Nanobody design against a bacterial phosphoribosyl-AMP cyclohydrolase

An alanine near the end of a helix, with both its methyl group and its backbone within a binder's reach, marks this site on bacterial phosphoribosyl-AMP cyclohydrolase, an enzyme of histidine biosynthesis.

The target sequence is: MDEAVLQGVKFGADGLVCAVAQDWQSGRVLMVAWMNAEALAQTAATGYAHYYSRSRQKQWMKGESSGHTQKVHELRLDCDGDAVVMRIEQNGGIACHTGRESCFYKVWRDGVWQTADAVIKDEAEIYGGADRR

The starting binder, a 120-residue nanobody, is: EVQLVESGGGLVKPGGSLRLSCAASGFTFTNYIMAWFRQAPGKEREFVSAIKGSGRAFYADSVKGRFTISRDNAKNSLYLQMNSLRAEDTAVYYCAAKPSRAVNLQDFYWGQGTLVTVSS

Predicted complex (target, then binder):
Amino acid sequence: MDEAVLQGVKFGADGLVCAVAQDWQSGRVLMVAWMNAEALAQTAATGYAHYYSRSRQKQWMKGESSGHTQKVHELRLDCDGDAVVMRIEQNGGIACHTGRESCFYKVWRDGVWQTADAVIKDEAEIYGGADRR
Amino acid sequence: EVQLVESGGGLVKPGGSLRLSCAASGFTFTNYIMAWFRQAPGKEREFVSAIKGSGRAFYADSVKGRFTISRDNAKNSLYLQMNSLRAEDTAVYYCAAKPSRAVNLQDFYWGQGTLVTVSS
């Protein structure tokens, strides 16, 4: 690999690295997904988040179909090199195909996982929910 | 002063081709990632293609196989060859430049845009 952004990144046996998307202003964790080397290189070059879907065996740019793209303002690599964090500007404010700001919308409360976050935009309005990880 | 001047837009029928150009000045061209973005009426500006000083290119899925980005580092010029054009390619196309070493990955300079209309 001849891309500088890949230096120090420890891809797993499947060729993937964990990618955490945080809202660039609030710091809220919006989603966790996976990148292969090409997706990380394309993310760095274009400034738009690209991921790899294991189930589809395909790289994709988040929000390309729906318009709910993720503009990346900063990339950080963890000390072990096996995860990246992105500070992203979520176009439309909806990172989750369920219509919620974050895919982390369930909270452990009273001994159960409870839905804690409202649907902001239903799936019919999102169209292009195929941008799911 | 950074300047990016696009040209080559126009009206073309579906299935046709256009070649966009961007003349760049005011910076060391090879130190910048050059890119094309587009914006259709009522939509957000979207990524089309990017090319590094080395010549490594990246494409949005919607244009792969139809569009080819290139750069001429000696002429400080960026190009987009657009083939097999479709109505959904209708947009204002923007030339953009980002320092290769920029910390903020959104640190683009922008041209004024050139209109591409794909219509029967």

Numbering runs sequentially along each chain and follows no antibody scheme. Every structure and every verdict on binding here comes from computation, with nothing measured.

That alanine is target Ala45. At the start, binder Ile33 and Phe58 lie against it, and binder Lys98 hydrogen-bonds to its backbone. On one side, binder Lys52 and Arg56 meet target glutamates. On the other, CDR3 residues 104 to 106 run along the target strand from Lys71 to His73. Each round alters the current lead, the best design so far.

Round 1 pairs p.Tyr59His in CDR2 with p.Leu105Ser in CDR3 and is predicted to weaken binding greatly. In the starting design, Tyr59 hydrogen-bonds through its backbone to target Gln42, while Leu105 rests on target Val72 and shares a backbone hydrogen bond with target His73. The variant cannot be placed reliably. Serine would give up the leucine's hydrophobic contact, a plausible cost, but either change could be responsible.

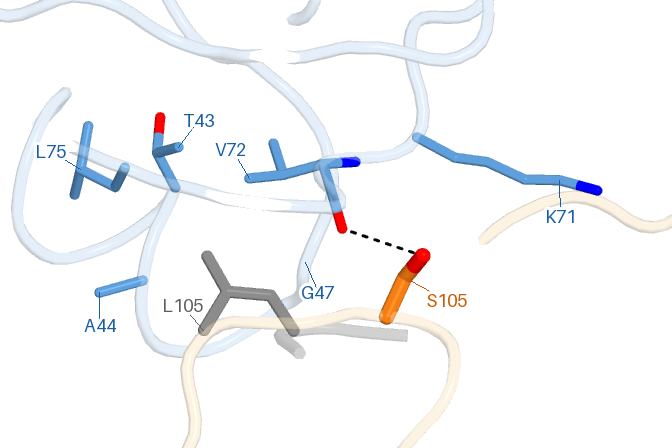
The p.Leu105Ser change near target Ala44, Val72 and Leu75, with the old side chain gray, the new one orange and target residues blue. Here and below, any dashes link polar atoms that lie close in one sampled model; only those that persist from model to model count as bonds in the text.

Round 2 makes p.Lys98Arg and p.Gln106Glu, both in CDR3, and the predicted effect is strongly negative. Lys98 bonds to the backbone of target Ala44 and Ala45. Gln106 bonds to that of target Gly47 and Val72 and lies against target Lys71 and His73. No dependable structure emerges for the variant. Glutamate lacks glutamine's ability to donate hydrogen bonds to backbone carbonyls, which may explain the loss.

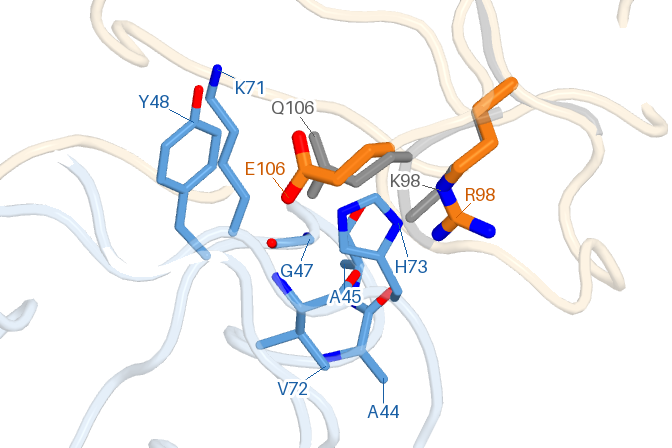
The p.Gln106Glu and p.Lys98Arg variant laid onto the earlier design's pose, beside target Ala44, Ala45, Gly47 and Val72.

In round 3, the CDR2 changes p.Ala50Gly and p.Arg56Ser are predicted to destabilize the complex severely. Ala50 only grazes target Thr46, whereas Arg56 forms salt bridges with target Glu3 and Glu38. The new arrangement is uncertain, but a short, neutral serine cannot replace those charge pairs, so it is the likelier cause.

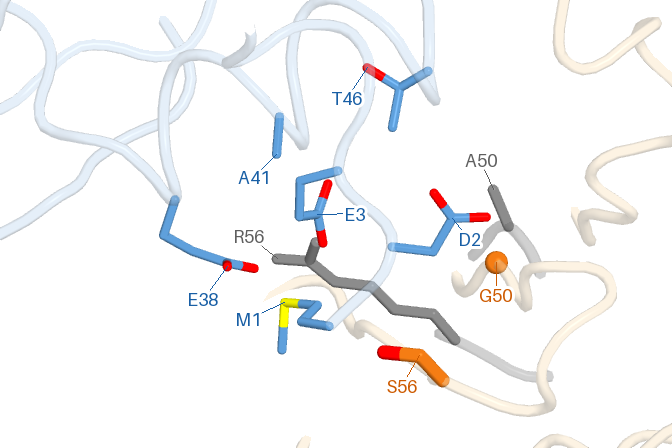
The p.Arg56Ser and p.Ala50Gly changes with target Glu3, Glu38 and Thr46.

Round 4 tests p.Phe58Leu alone, and this CDR2 change is predicted to diminish binding sharply. The phenyl ring covers Ala41, Gln42 and Ala45 on the target helix, and with leucine the binder finds no trustworthy position. Hydrophobicity alone seems insufficient: a helix face made largely of alanines probably suits a broad, flat ring.

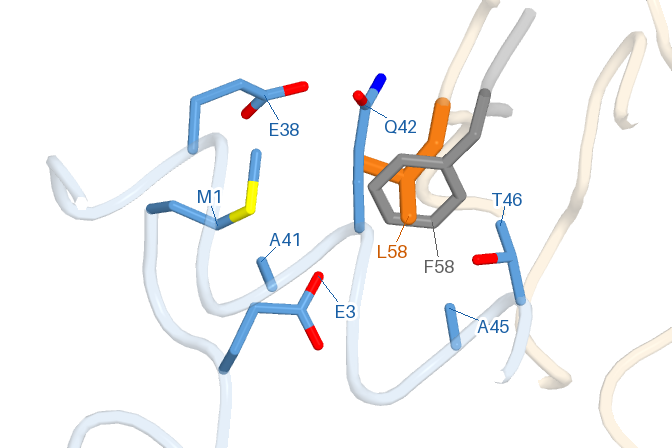
The p.Phe58Leu change beside target Ala41, Gln42 and Ala45.

Round 5 combines p.Ile33Leu in CDR1 with p.Ala50Lys, and its predicted effect is very negative. Beforehand, Ile33 sits on target Ala45 and Ala50 just reaches target Thr46. The variant's contacts cannot be read with confidence. A long, charged lysine may be hard to bury against the helix, though the leucine's different branching could also contribute.

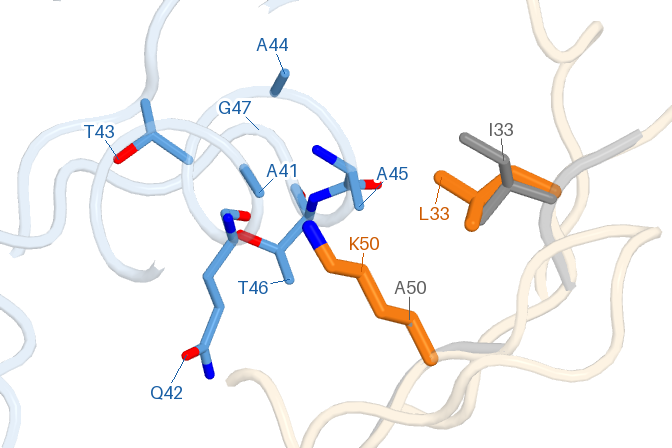
The p.Ala50Lys and p.Ile33Leu variant laid onto the earlier design's pose, with target residues Ala41 through Gly47.

Round 6 brings p.Ile33Trp by itself and is predicted to weaken binding. Whether tryptophan keeps the isoleucine's contact with target Ala45 is unclear, because the complex is not modelled reliably. The indole may be too bulky here. The starting design remains the current lead.

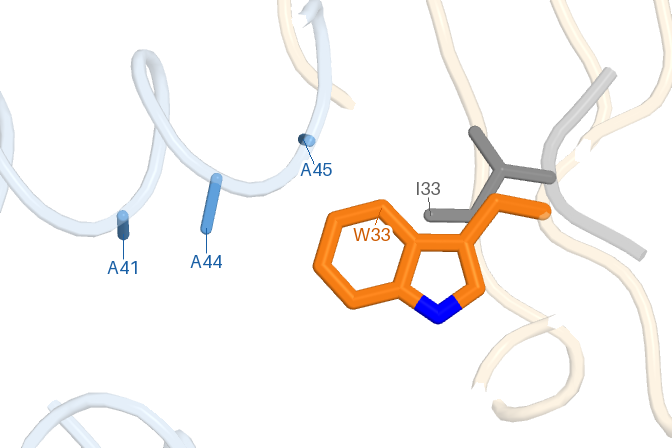
The p.Ile33Trp change near target Ala41, Ala44 and Ala45.

In round 7, p.Gly53Ser in CDR2 and p.Lys98Arg are predicted to strengthen binding. Position 53 has no lasting target contact in either form, and Arg98 bonds to the backbone of target Ala44 and Ala45, as lysine does. Binder Leu105 gains contact with target Ala44, while binder Tyr59 loses its bond to target Gln42. Arginine's broad array of donors may better suit the carbonyls at a helix end, although the change is not isolated. Its presence here also points to Glu106 as the trouble in round 2. Both changes enter the current lead.

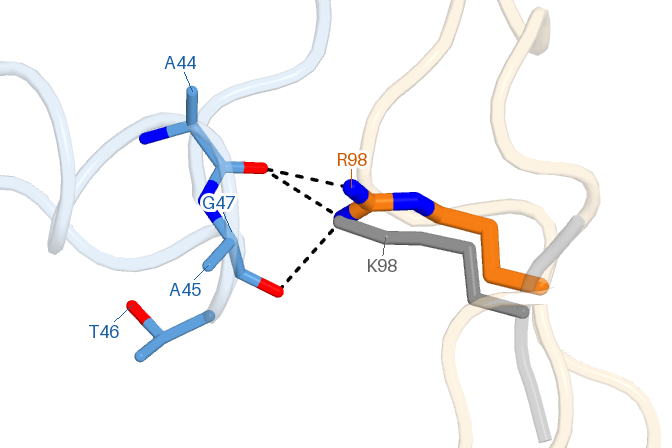
The p.Lys98Arg change with target Ala44, Ala45, Thr46 and Gly47.

Round 8 introduces p.Arg56Lys and, in CDR3, p.Val103Arg, a pair predicted to diminish binding. Lys56 keeps the salt bridges to target Glu3 and Glu38 but loses arginine's packing against Glu3. Arg103 trades valine's packing on target Glu74 for a salt bridge, which also brings it near the positive target Arg76. Binder Leu105 loses its backbone bond to target His73. Repulsion and poorer fit may together outweigh the new charge pair.

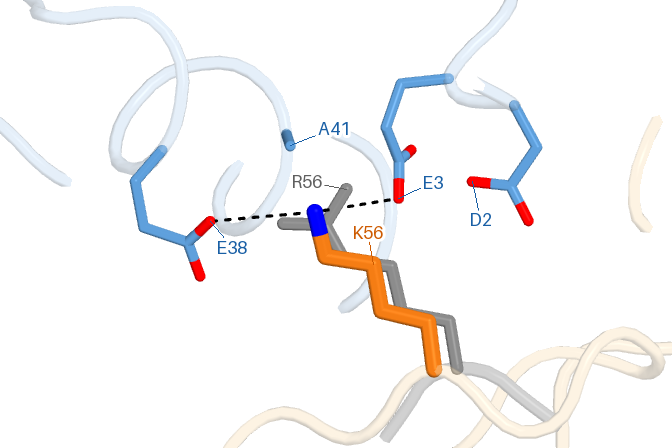
The p.Arg56Lys change among target Asp2, Glu3, Glu38 and Ala41.

For round 9, with p.Phe58His and p.Tyr59Gly, the predicted effect is negative. His58 still meets target Gln42 and Ala45 but no longer covers Ala41. Gly59 gives up tyrosine's faint touch on target Gln42, and binder Leu105 loses its contact with target Ala44. The smaller, more polar ring probably covers the helix less well, and glycine may loosen the adjoining backbone.

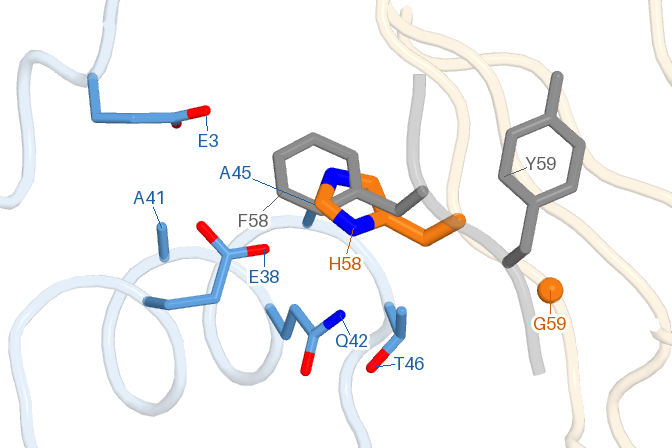
The p.Phe58His and p.Tyr59Gly changes near target Ala41, Gln42 and Ala45.

Round 10 applies p.Ser53Gly and, in CDR3, p.Ser100Ala, and predicted binding is essentially unchanged. Neither position engages the target steadily before or after, though binder Glu44 picks up contact with target Asn91. Since Ser53 can apparently be reverted without cost, Arg98 looks like the source of the gain in round 7. The current lead keeps both serines.

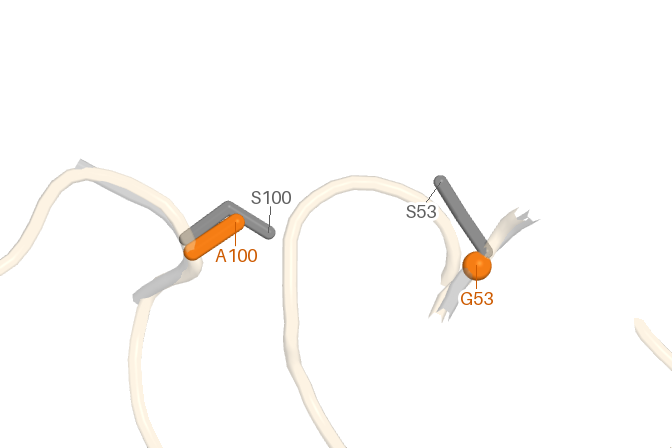
The p.Ser53Gly and p.Ser100Ala changes, with no target residue near enough to be drawn.

Round 11 joins p.Lys52His to p.Phe58Met in CDR2 and is predicted to weaken binding drastically. His52 replaces the salt bridge to target Glu3 with a hydrogen bond, while Met58 touches the same helix residues as phenylalanine. Packing is lost between binder Phe47 and target Tyr48, and between binder Arg56 and target Glu3. These shifts hardly explain so large a drop, though methionine may fit less closely than a rigid ring.

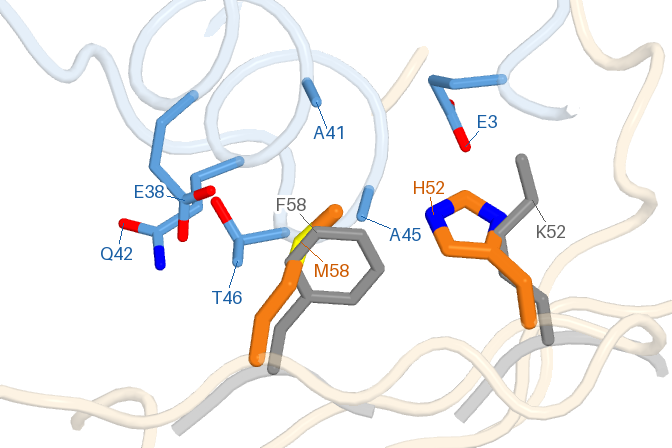
The p.Phe58Met and p.Lys52His changes with target Glu3, Ala41, Gln42 and Ala45.

In round 12, p.Arg98Lys and p.Val103Thr are predicted to destabilize the complex. Lys98 retains the bonds to the backbone of target Ala44 and Ala45. Thr103 only brushes target His73 and Glu74, whereas valine rests on Glu74. The contact of binder Leu105 with target Ala44, gained in round 7, disappears. This fits a preference for arginine at 98, but threonine may share the cost.

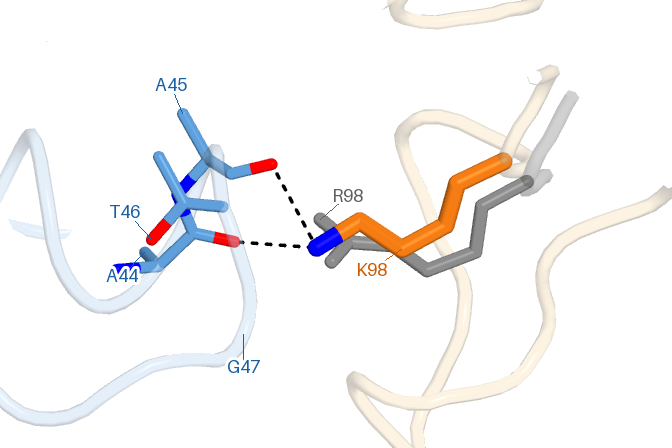
The p.Arg98Lys change beside target residues Ala44 through Gly47.

Round 13 consists of p.Ala50Val, which is predicted to boost binding. Alanine scarcely reaches target Ala45, while valine settles against both Ala45 and Thr46. Its added methyl groups probably fill a small gap over the helix, without the length or charge of the lysine in round 5. The gain belongs to this change alone, and Val50 joins the current lead.

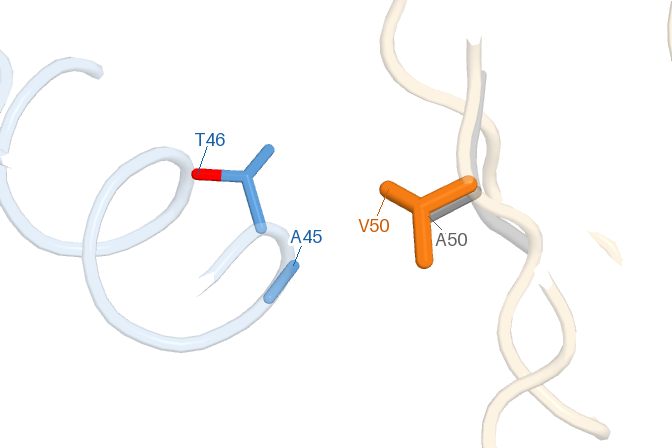
The p.Ala50Val change with target Ala45 and Thr46.

Round 14 couples p.Ile33Trp with p.Lys52Leu and is predicted to diminish binding greatly. Trp33 presses on target Ala45, which isoleucine now only skims. Leu52 gives up the salt bridge to target Glu3 and lies against target Asp2. Binder Val50 loses its contact with target Thr46, and binder Asp61 its backbone bond to target Glu64, suggesting that the indole makes room by shifting the binder.

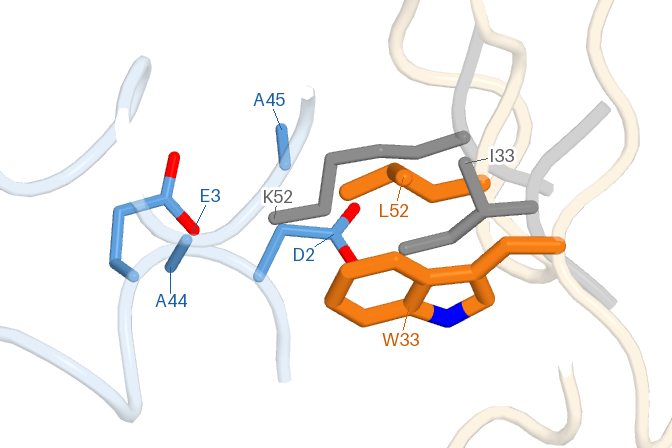
The p.Lys52Leu and p.Ile33Trp changes near target Asp2, Glu3, Ala44 and Ala45.

With p.Ile33Trp and p.Val103Thr in round 15, the predicted effect is negative. Trp33 again leans on target Ala45, and Thr103 loosens the contact with target Glu74. Binder Val50 and Asp61 suffer the same losses as in round 14, and binder Arg98 loses its bond to target Ala45. The repeated pattern implicates the shared tryptophan.

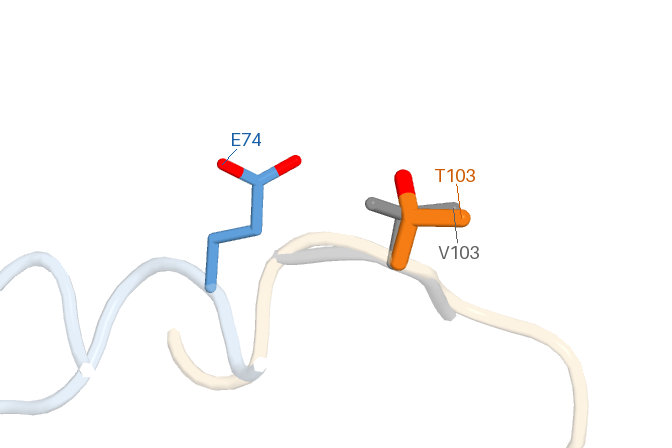
The p.Val103Thr change beside target Glu74.

Round 16 makes p.Val103Thr and p.Phe108Arg in CDR3 and is predicted to stabilize the complex. Thr103 again exchanges valine's packing for light contact with target His73 and Glu74. Phe108 hardly meets target Thr46, but Arg108 hydrogen-bonds to its backbone. Another donor at the helix end is the likeliest explanation, although arginine is not tested alone. Both changes pass into the current lead.

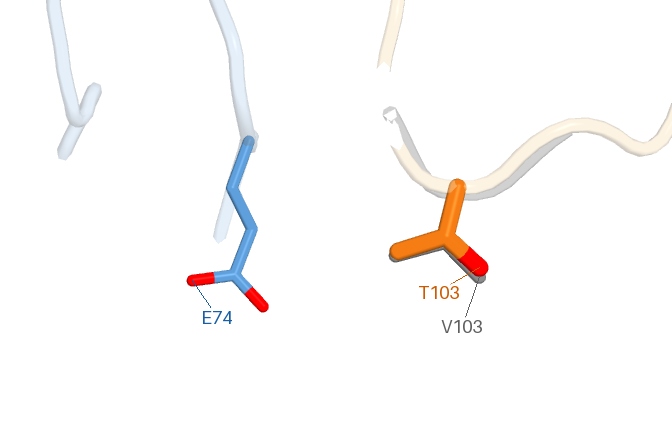
Target Glu74 and the binder's p.Val103Thr change.

In round 17, the CDR1 changes p.Ile33Trp and p.Met34Leu are predicted to weaken binding. Trp33 makes fuller contact with target Ala45 than isoleucine does, and position 34 has no steady contact either way. Binder Arg98 loses its bond to target Ala45, and binder Leu105 its contact with target Ala44. Once more, the large ring seems to gain its contact at the expense of others.

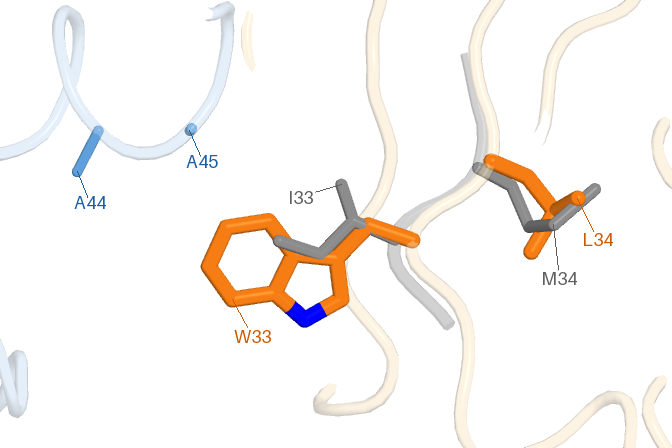
The p.Ile33Trp and p.Met34Leu changes with target Ala44 and Ala45.

Round 18 tries p.Lys52Leu and p.Ser54Gly in CDR2 and is predicted to leave binding about the same. Leu52 swaps the salt bridge with target Glu3 for packing against target Asp2 and Ala45, which may compensate. Position 54 has no regular partner before or after. Binder Arg98 loses its bond to target Ala45 here too, so that loss alone probably does not explain the tryptophan results. Neither change is kept.

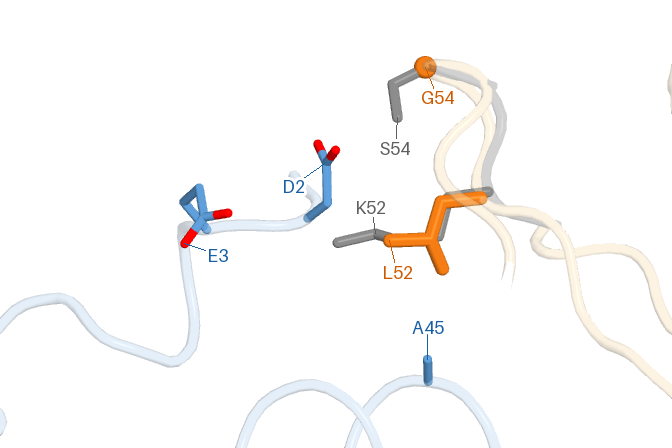
The p.Lys52Leu and p.Ser54Gly changes near target Asp2, Glu3 and Ala45.

The best design overall comes from round 16 and carries p.Ala50Val, p.Gly53Ser, p.Lys98Arg, p.Val103Thr and p.Phe108Arg. Its interface is modelled with confidence, and it is predicted to bind far better than the starting design.

Its sequence is: EVQLVESGGGLVKPGGSLRLSCAASGFTFTNYIMAWFRQAPGKEREFVSVIKSSGRAFYADSVKGRFTISRDNAKNSLYLQMNSLRAEDTAVYYCAARPSRATNLQDRYWGQGTLVTVSS

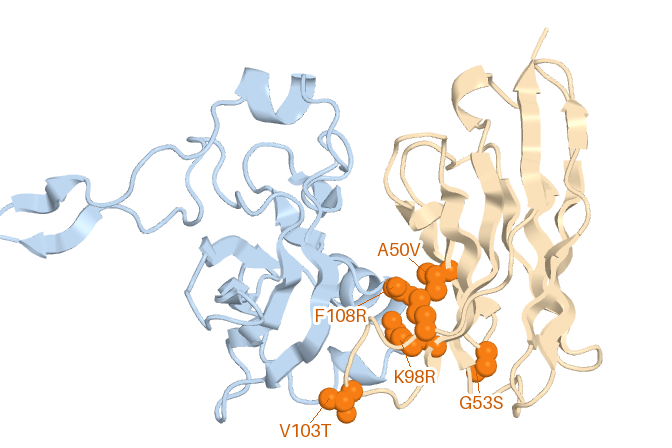
The whole final complex, with the target pale blue, the binder pale orange and the side chains that differ from the start as orange spheres.

The predictions favor a binder that covers the target helix from Ala41 to Thr46 with closely fitted nonpolar side chains: phenylalanine at 58, valine at 50 and isoleucine rather than tryptophan at 33. They also favor hydrogen-bond donors facing the backbone at the helix end, apparently well supplied by arginines at 98 and 108. On the flanks, the best design keeps binder Arg56 between target Glu3 and Glu38, binder Leu105 and Gln106 against the strand around target Val72, and the untested framework residues Phe37 and Phe47 on target Tyr48. Binder positions 53, 54 and 100 appear tolerant of small residues, and the salt bridge from Lys52 seems replaceable.

The clearest things to avoid are leucine at 58 and tryptophan at 33, each predicted to weaken binding on its own. Paired changes argue more tentatively against histidine or methionine at 58, glycine or lysine at 50, serine or lysine at 56, arginine at 103, serine at 105 and glutamate at 106.